# Recognition of Pcc1 by a helix and a strand

The target surface covered in this study had two parts: the exposed edge of a β-sheet and, beside it, a helical face on which leucines were interspersed with polar and charged residues. It belonged to the transcription factor Pcc1 from Aeropyrum. The starting design, a 78-residue minibinder, paired its first strand with the sheet edge and laid its first helix across the helical face.

Target sequence: MSYRARLRLCLGTDSEAIYRSLEAEARQRGPSKGVVKLGMDDGCVVLHIRARDLAGLRAITNSFLLLIHASLAAISGSATRGEERGLKDKSPH

Starting binder: QSSEELKELLEIAIEAKELLIKMAENNEPLPEPDPDKPADEALYSLEIITDDYVYAFVIAGKNGDAFFVRRKNNKDEN

Backbone model:
Amino acid sequence: MSYRARLRLCLGTDSEAIYRSLEAEARQRGPSKGVVKLGMDDGCVVLHIRARDLAGLRAITNSFLLLIHASLAAISGSATRGEERGLKDKSPH
Amino acid sequence: QSSEELKELLEIAIEAKELLIKMAENNEPLPEPDPDKPADEALYSLEIITDDYVYAFVIAGKNGDAFFVRRKNNKDEN
């Protein structure tokens, strides 16, 4: 019994850099919570996620989405050597 | 498929949608879709695949318009 998710993100020129970041994370992730397979399709990053239960699917999906979001922010903000975490977006709240 | 399972599937999809929309708001304008493949030109998509159904959330275009679609799982897509 298993659940699957397929996540597809078309990130333009950033897709390859994001793919490489995710590849490192996916290879280090243990199979006990689930399995993530990465691919590139027509310039889009694709993740195939398999988990034994919905809690695992939720955790893995959210974890990879958060990683992608952080990686995109780092790419767009990497004009300096300084490392800053918690950088807020430019949208007013 | 129990109502509790469907509720949890929807929560997963809603959480993913919120993150995908945040990515769209915080990034540069997304590339324009291919007019020959408008259904395949979703820039961000999440499909949750179960035995009976595929639950798809799709975000297309720079406006971040979101769609939810449920379709029968034909098993050939597994």
């Amino acid at each position: 019994m298993s659940y699957r998710a397929r996540l597809r993100l078309c990130l333009g020129t950033d897709s390859e850099a994001i793919y490489r970041s995710l590849e490192a994370e996916a290879r280090q992730r243990g199979p006990s919570k689930g399995v993530v397979k990465l691919g590139m399709d027509d310039g889009c990053v694709v993740l195939h996620i398999r988990a034994r239960d919905l809690a695992g699917l939720r955790a893995i999906t959210n974890s990879f989405l958060l990683l992608i979001h952080a990686s995109l922010a780092a790419i767009s903000g990497s004009a300096t050597r300084g490392e800053e975490r918690g950088l807020k977006d430019k949208s007013p709240h | 498929q129990s109502s509790e399972e469907l509720k949890e599937l929807l929560e997963i999809a809603i959480e993913a949608k919120e993150l995908l929309i945040k990515m769209a708001e915080n990034n540069e304008p997304l590339p324009e879709p291919d007019p020959d493949k408008p259904a395949d030109e979703a820039l961000y998509s999440l499909e949750i695949i179960t035995d009976d159904y595929v639950y798809a959330f799709v975000i297309a275009g720079k406006n971040g318009d979101a769609f939810f679609v449920r379709r029968k799982n034909n098993k050939d897509e597994n």

All structures and binding outcomes here were computed, and none was measured by experiment. Each candidate carried mutations in the binder and was compared with the best design so far.

## 1. Positions 16 and 19

The first candidate changed alanine 16 to leucine and leucine 19 to glutamate, both in the first helix. Ala16 had grazed the target's Leu65, while Leu19 had rested on Leu65 and Leu66. The predicted effect was negative, and no reliable pose emerged. A carboxylate facing these leucines may have been costly to desolvate.

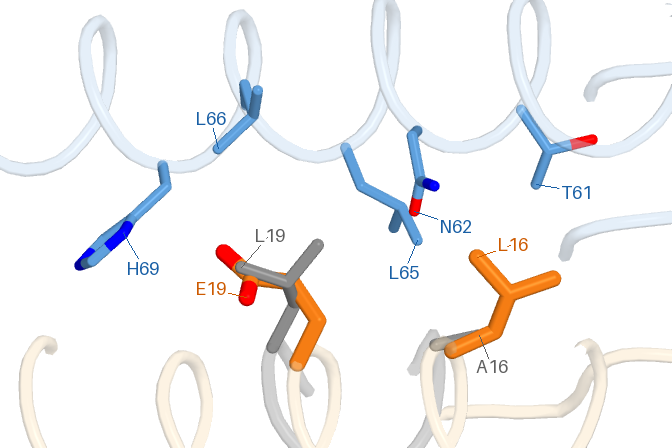
Leucine 19 to glutamate and alanine 16 to leucine near the target's Leu65 and Leu66, with old side chains gray, new ones orange and target residues blue. Here and below, any dashes link polar atoms that lie close in one sampled model; the text goes by what most predictions agree on, which may be fewer bonds.

## 2. Positions 39 and 59

Alanine 39 to leucine, in a loop, was paired with isoleucine 59 to valine, in the second strand. Neither original residue had held a steady target contact. The pair was predicted to be tolerated, without gain. Both positions stayed clear of the target, probably explaining the indifference, although the binder's Asn27 now met the target's Leu72. The starting design was kept.

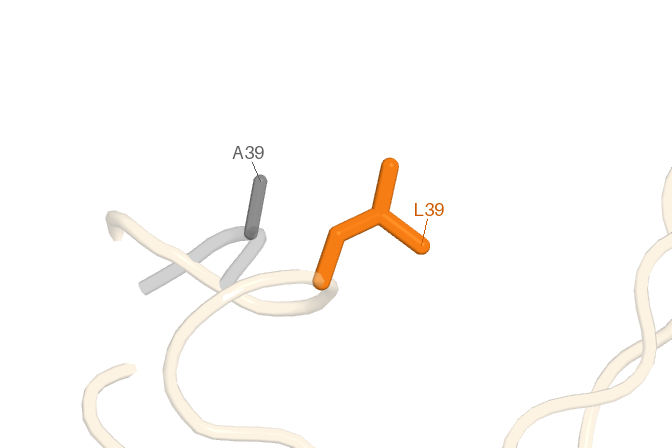
Alanine 39 to leucine, with no target residue near enough to draw.

## 3. Positions 16 and 45

This candidate combined alanine 16 to isoleucine, beside the target's Leu65, with serine 45 to glutamine, where the binder's strand hydrogen-bonded through its backbone to the target's Arg8. Predicted affinity was lower. The placement was too uncertain to reveal a cause.

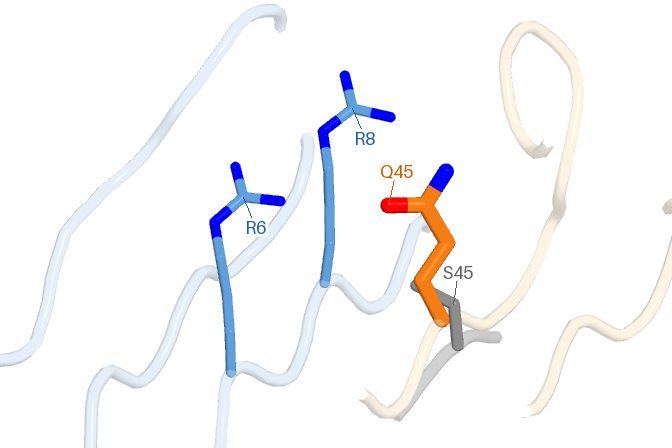
Serine 45 to glutamine beside the target's Arg6 and Arg8.

## 4. Positions 20, 43 and 46

The mutations were leucine 20 to methionine, leucine 43 to alanine and leucine 46 to phenylalanine. On the target, Leu20 had touched Leu65, Leu43 had paired backbones with Cys10, and Leu46 had lain against Leu7 and Thr61. The set was predicted to be severely damaging, leaving no dependable pose. An aromatic ring may have been too large for the space at position 46.

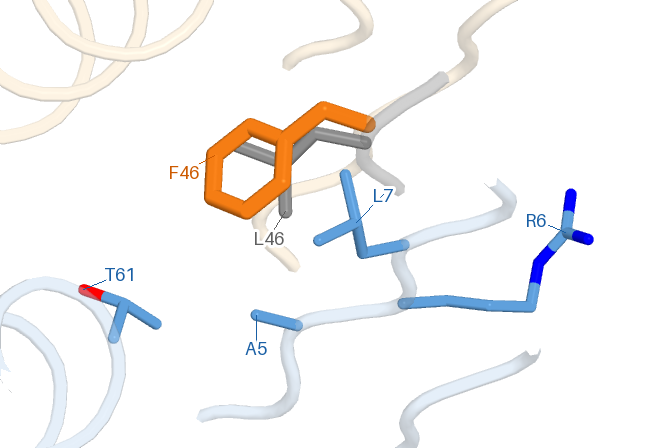
Leucine 46 to phenylalanine near the target's Leu7 and Thr61.

## 5. Positions 15, 20 and 46

Glutamate 15 to asparagine accompanied leucine 20 to tryptophan and leucine 46 to alanine. Glu15 had formed a salt bridge with the target's Arg58 and a hydrogen bond with Asn62; the leucines had covered Leu65, Leu7 and Thr61. Predicted affinity fell steeply, and the binder could not be placed with confidence. Lost charge, added bulk in the helix or a cavity at position 46 could each have contributed.

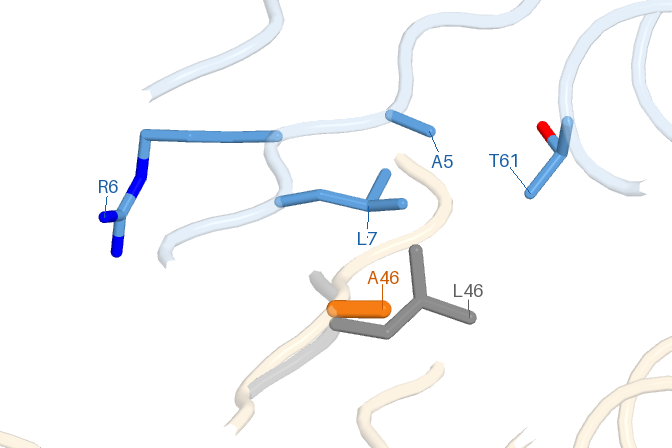
Leucine 46 to alanine near the target's Leu7 and Thr61.

## 6. Positions 11, 12 and 78

Next came glutamate 11 to lysine, isoleucine 12 to valine and asparagine 78 to aspartate. Glu11 had formed an ion pair with the target's Arg58, Ile12 had touched Leu54 and Arg58, and the terminal Asn78 had leaned on Arg4. Predicted affinity was about unchanged. Lys11 only brushed the target's Arg58 and Val12 no longer reached Leu54, but Asp78 gained a salt bridge to Arg4, perhaps in compensation. The mutations were not retained.

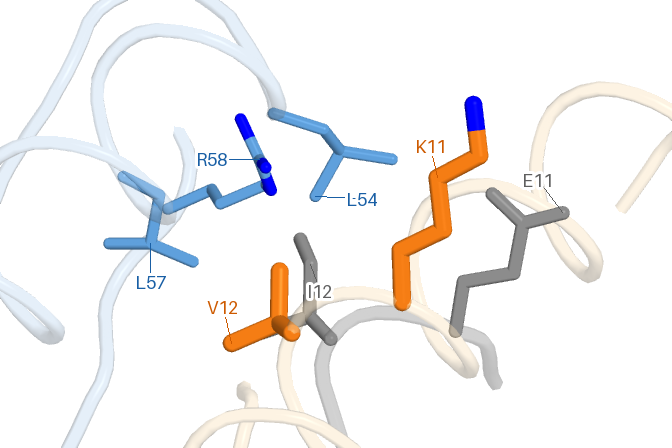
Isoleucine 12 to valine and glutamate 11 to lysine near the target's Leu54 and Arg58.

## 7. Positions 11, 15 and 43

Glutamate 11 to lysine and glutamate 15 to tyrosine replaced the acids paired with the target's Arg58, while leucine 43 to phenylalanine altered the strand opposite its Cys10. The combination was predicted to be damaging. Phe43 kept the backbone bond, but the pose shifted, Lys11 and Tyr15 found no steady partner, and the helix lost packing on the target's Leu65 and Leu66. Removing both acids may have loosened the helix.

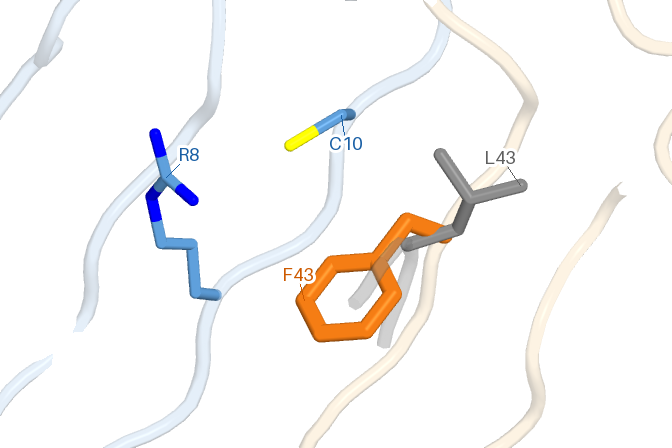
Leucine 43 to phenylalanine beside the target's Arg8 and Cys10.

## 8. Positions 19 and 44

Leucine 19 to arginine was tested with tyrosine 44 to glutamate. Leu19 had covered the target's Leu65 and Leu66, and the ring of Tyr44 its Leu9 and Leu11. The predicted effect was strongly negative, with no trustworthy pose. Both mutations put charges against leucines, a likely source of the penalty.

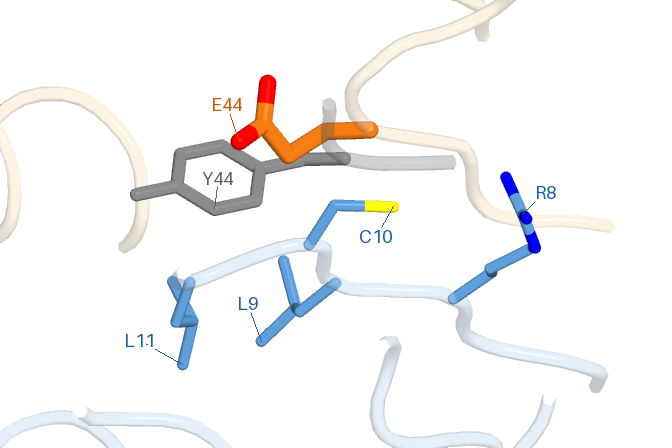
Tyrosine 44 to glutamate near the target's Leu9 and Leu11.

## 9. Positions 16, 23 and 45

This candidate joined alanine 16 to lysine, methionine 23 to isoleucine and serine 45 to threonine. On the target, Ala16 had skimmed Leu65, Met23 had spread over Leu65, Ile68, His69 and Leu72, and Ser45 had paired backbones with Arg8. The set was predicted to be highly advantageous and became the best design so far.

Thr45 kept the backbone bond, but the pose moved, and Lys16 and Ile23 lay outside the interface. The binder's Glu5, Glu8 and Leu9 left the target's Tyr3 and Leu54. Instead, its Leu6 met the target's Leu11, and its Leu10 met Ile68 and His69. The helix had apparently found a better seat, while β-branched threonine may have steadied the strand. No mutation could be credited individually.

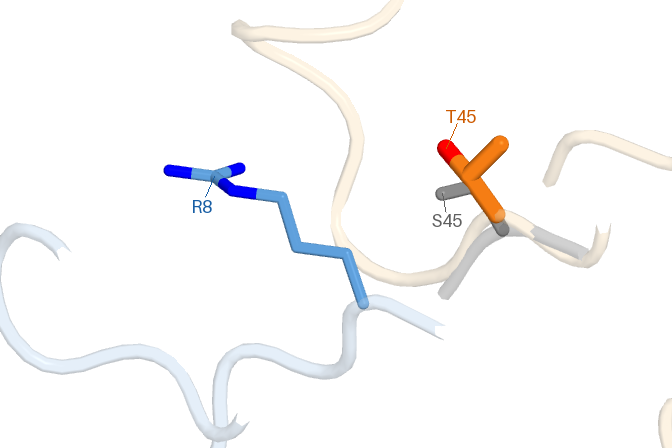
Serine 45 to threonine beside the target's Arg8.

## 10. Positions 43 and 44

The strand received leucine 43 to glycine and tyrosine 44 to threonine. Leu43 had bonded to the backbone of the target's Cys10, and Tyr44 now lay against its Leu7, Leu9 and Leu65. Predicted affinity was much lower, and the pose became uncertain. Glycine probably loosened the strand, and threonine offered less surface than an aromatic ring.

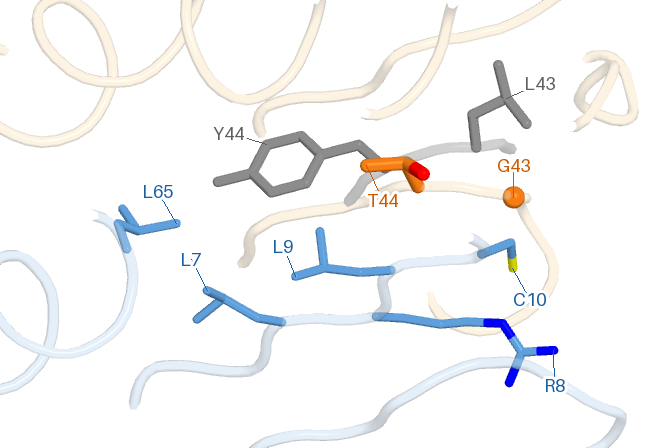
Tyrosine 44 to threonine and leucine 43 to glycine near the target's Leu7, Leu9, Cys10 and Leu65.

## 11. Positions 18 and 46

Glutamate 18 to serine, in the helix, was combined with leucine 46 to isoleucine, in the strand. Glu18 had formed a salt bridge with the target's Arg58, and Leu46 had touched its Leu7 and Thr61. The predicted effect was positive, and both mutations were carried forward.

Ser18 just grazed the target's Asn62, and Ile46 kept Leu7. The binder's Lys17 moved away from the target's like-charged Arg58 and hydrogen-bonded to Thr61, while its Ile21 and Leu43 gained packing on Leu54 and Cys10, respectively. These adjustments, perhaps with isoleucine's preference for strands, seemed to outweigh the lost salt bridge.

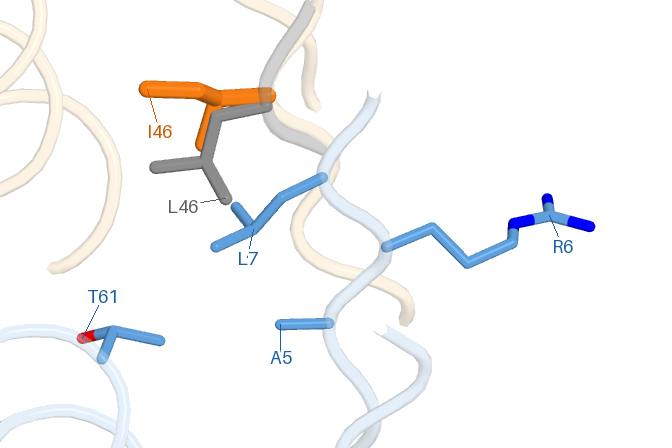
Leucine 46 to isoleucine near the target's Leu7 and Thr61.

## 12. Positions 17, 47 and 49

The mutations were lysine 17 to arginine, glutamate 47 to serine and isoleucine 49 to asparagine. On the target, Lys17 had hydrogen-bonded to Thr61 and Asn62, Glu47 had formed a salt bridge with Arg6, and Ile49 had packed against Arg4 and Arg6. Predicted affinity dropped sharply, and no convincing pose remained. The strand had plausibly lost both charge and shape complementarity to the arginines.

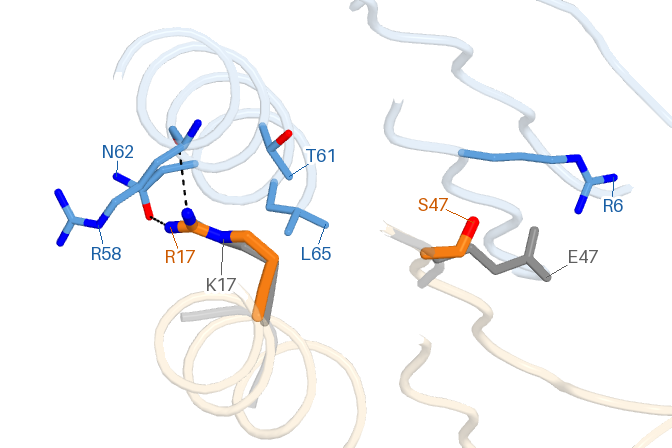
Lysine 17 to arginine and glutamate 47 to serine near the target's Arg6, Thr61 and Asn62.

## 13. Positions 47 and 51

Glutamate 47 to arginine reversed the charge facing the target's Arg6, and aspartate 51 to glutamate lengthened a loop residue resting on its Met1. The pair was predicted to be very damaging. Neither new residue held a steady contact, and the binder's Ile21 and Ile49 also lost packing. Repulsion from Arg6 was a likely contributor.

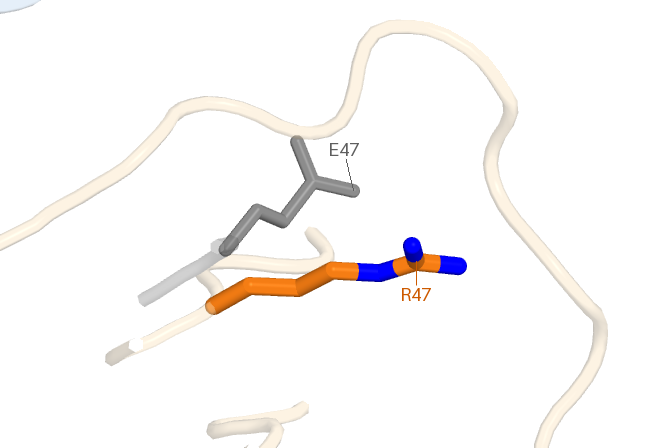
Glutamate 47 to arginine, with the old binder overlaid on the new pose and no target residue near enough to draw.

## 14. Positions 14 and 73

Isoleucine 14 to aspartate came with asparagine 73 to leucine. Ile14 had sat on the target's Leu65, whereas Asn73, in a loop, had only skirted its Arg4. The predicted effect was markedly negative. Leu73 remained peripheral, Asp14 scarcely reached the target's Asn62 and Leu65, and the helix lost hydrogen bonds to the target's Asp14 and His69. Replacing a hydrophobic contact with a charge was the likelier cause.

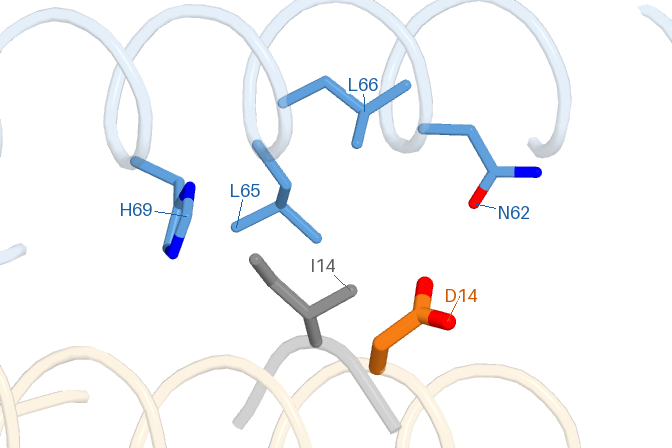
Isoleucine 14 to aspartate near the target's Asn62 and Leu65.

## 15. Positions 3, 30 and 75

This candidate carried serine 3 to glutamate, leucine 30 to alanine and lysine 75 to glutamate. Ser3 had hydrogen-bonded to the target's Asp14; the others, both in loops, had lacked steady contacts. Predicted affinity was far lower. The binder adopted a different pose, with none of the new residues engaged. Glu3 may have been repelled by the aspartate, though effects on the binder's fold were also possible.

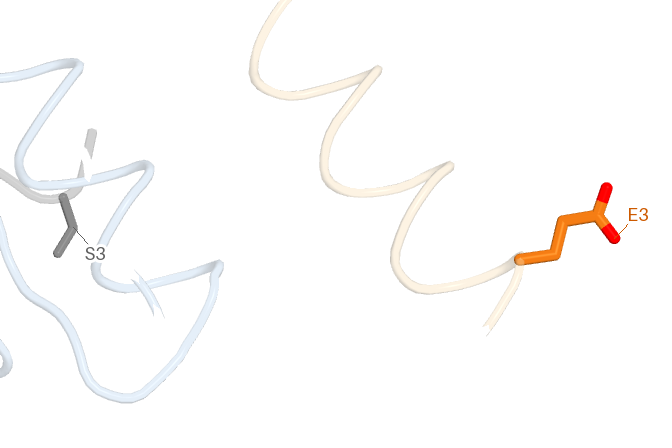
Serine 3 to glutamate, with the old binder overlaid on the new pose and no target residue near enough to draw.

## 16. Positions 43, 48 and 78

Leucine 43 to histidine, isoleucine 48 to methionine and asparagine 78 to glutamate were introduced together. Leu43 had packed against the target's Cys10 and Ile48 against its Leu57, while Asn78 had been free. The set was predicted to be heavily damaging, and its pose was unreliable. A polar ring and a flexible chain may have fitted the sheet edge less well than branched hydrocarbons.

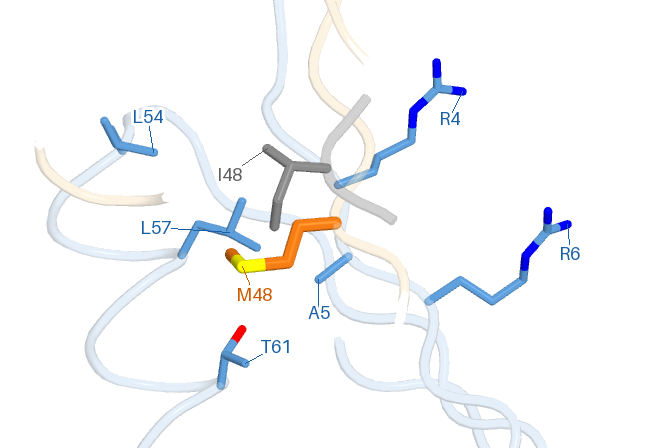
Isoleucine 48 to methionine near the target's Ala5, Leu54 and Leu57.

## 17. Positions 10, 14 and 51

Here the changes were leucine 10 to lysine, isoleucine 14 to leucine and aspartate 51 to phenylalanine. On the target, Leu10 had covered Ile68 and His69, Ile14 had touched Leu65, and Asp51 had met Met1. Predicted affinity declined greatly, without a credible pose. A charge in the hydrophobic contact at position 10 was one plausible explanation.

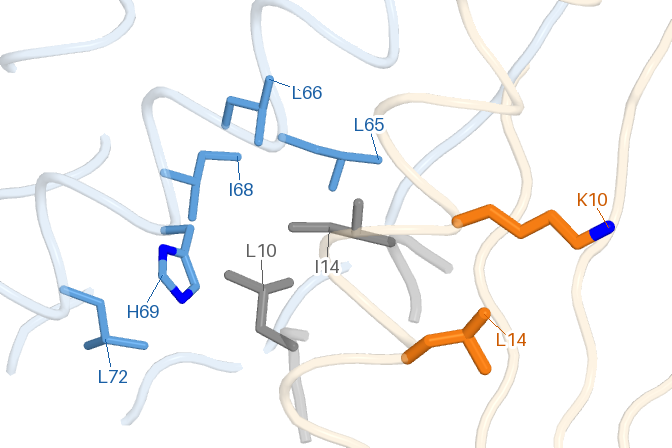
Leucine 10 to lysine and isoleucine 14 to leucine, overlaid on the earlier design's pose near the target's Leu65, Ile68 and His69.

## 18. Positions 6, 42 and 43

Leucine 6 to histidine was combined with alanine 42 to glycine and leucine 43 to lysine. Leu6 had rested on the target's Leu11, Ala42 had brushed its Arg8 and Cys10, and Leu43 had packed on Cys10. The predicted effect was large and negative. Lys43 kept only the backbone bond, and His6 and Gly42 made no steady contact. The helix shifted, regaining starting contacts with the target's Tyr3 and Leu54, which suggested that Leu6 had helped hold it in place.

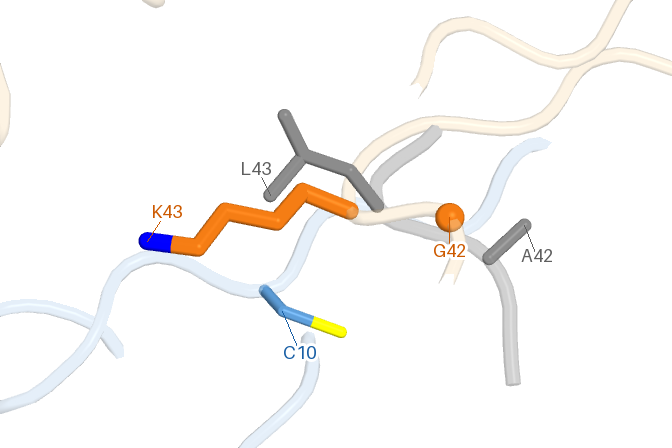
Leucine 43 to lysine and alanine 42 to glycine beside the target's Cys10.

## 19. Positions 43, 47 and 78

This candidate carried leucine 43 to phenylalanine, glutamate 47 to aspartate and asparagine 78 to glutamate. Leu43 had packed on the target's Cys10, Glu47 had paired with its Arg6, and Asn78 had lacked a partner. Predicted affinity was considerably lower. The backbone bonds survived, but the Cys10 packing and Arg6 salt bridge disappeared, and Glu78 stayed unengaged. Aspartate was probably too short to replace glutamate.

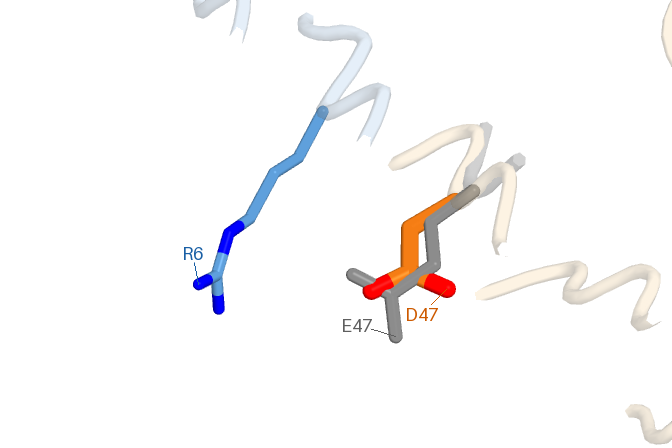
Glutamate 47 to aspartate beside the target's Arg6.

## What the predictions favor

The best design overall was candidate 11, with a confidently modelled interface and much higher predicted affinity than the start. It carried alanine 16 to lysine, glutamate 18 to serine, methionine 23 to isoleucine, serine 45 to threonine and leucine 46 to isoleucine.

Final binder: QSSEELKELLEIAIEKKSLLIKIAENNEPLPEPDPDKPADEALYTIEIITDDYVYAFVIAGKNGDAFFVRRKNNKDEN

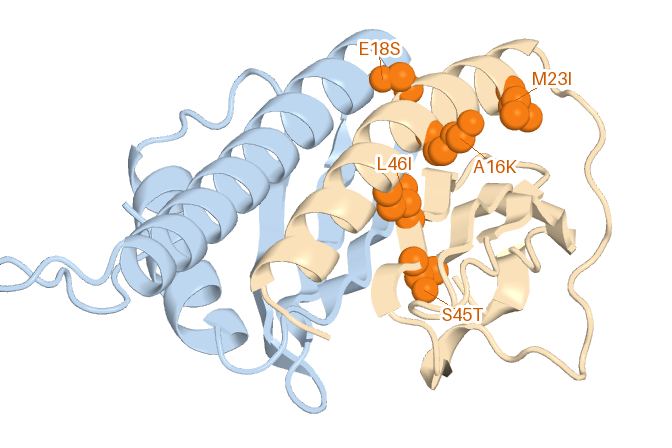
The final complex, with the target pale blue, the binder pale orange and side chains differing from the start as orange spheres.

Along the sheet edge, the predictions favored backbone pairing of binder positions 43, 45, 47 and 49 with the target's Cys10, Arg8, Arg6 and Arg4. The preferred side chains were leucine at 43, an aromatic ring at 44, β-branched residues at 45, 46, 48 and 49, and a glutamate at 47, long enough to reach the target's Arg6.

On the helix, they favored aliphatic residues at 6, 10, 14 and 21, covering the target's Leu11, Ile68, Leu65 and Leu54, respectively. Polar contacts completed the fit: the binder's Ser3 with the target's Asp14, Glu11 with His69, Lys17 with Thr61 and Asn62, and Glu25 with Arg58.

Because mutations came in groups, individual preferences remained inferences. The predictions argued against charges on the hydrophobic patches, an acid facing the target's Asp14, glycine in the pairing strand, a much larger or smaller side chain at 46, and shortening or reversing the acid at 47.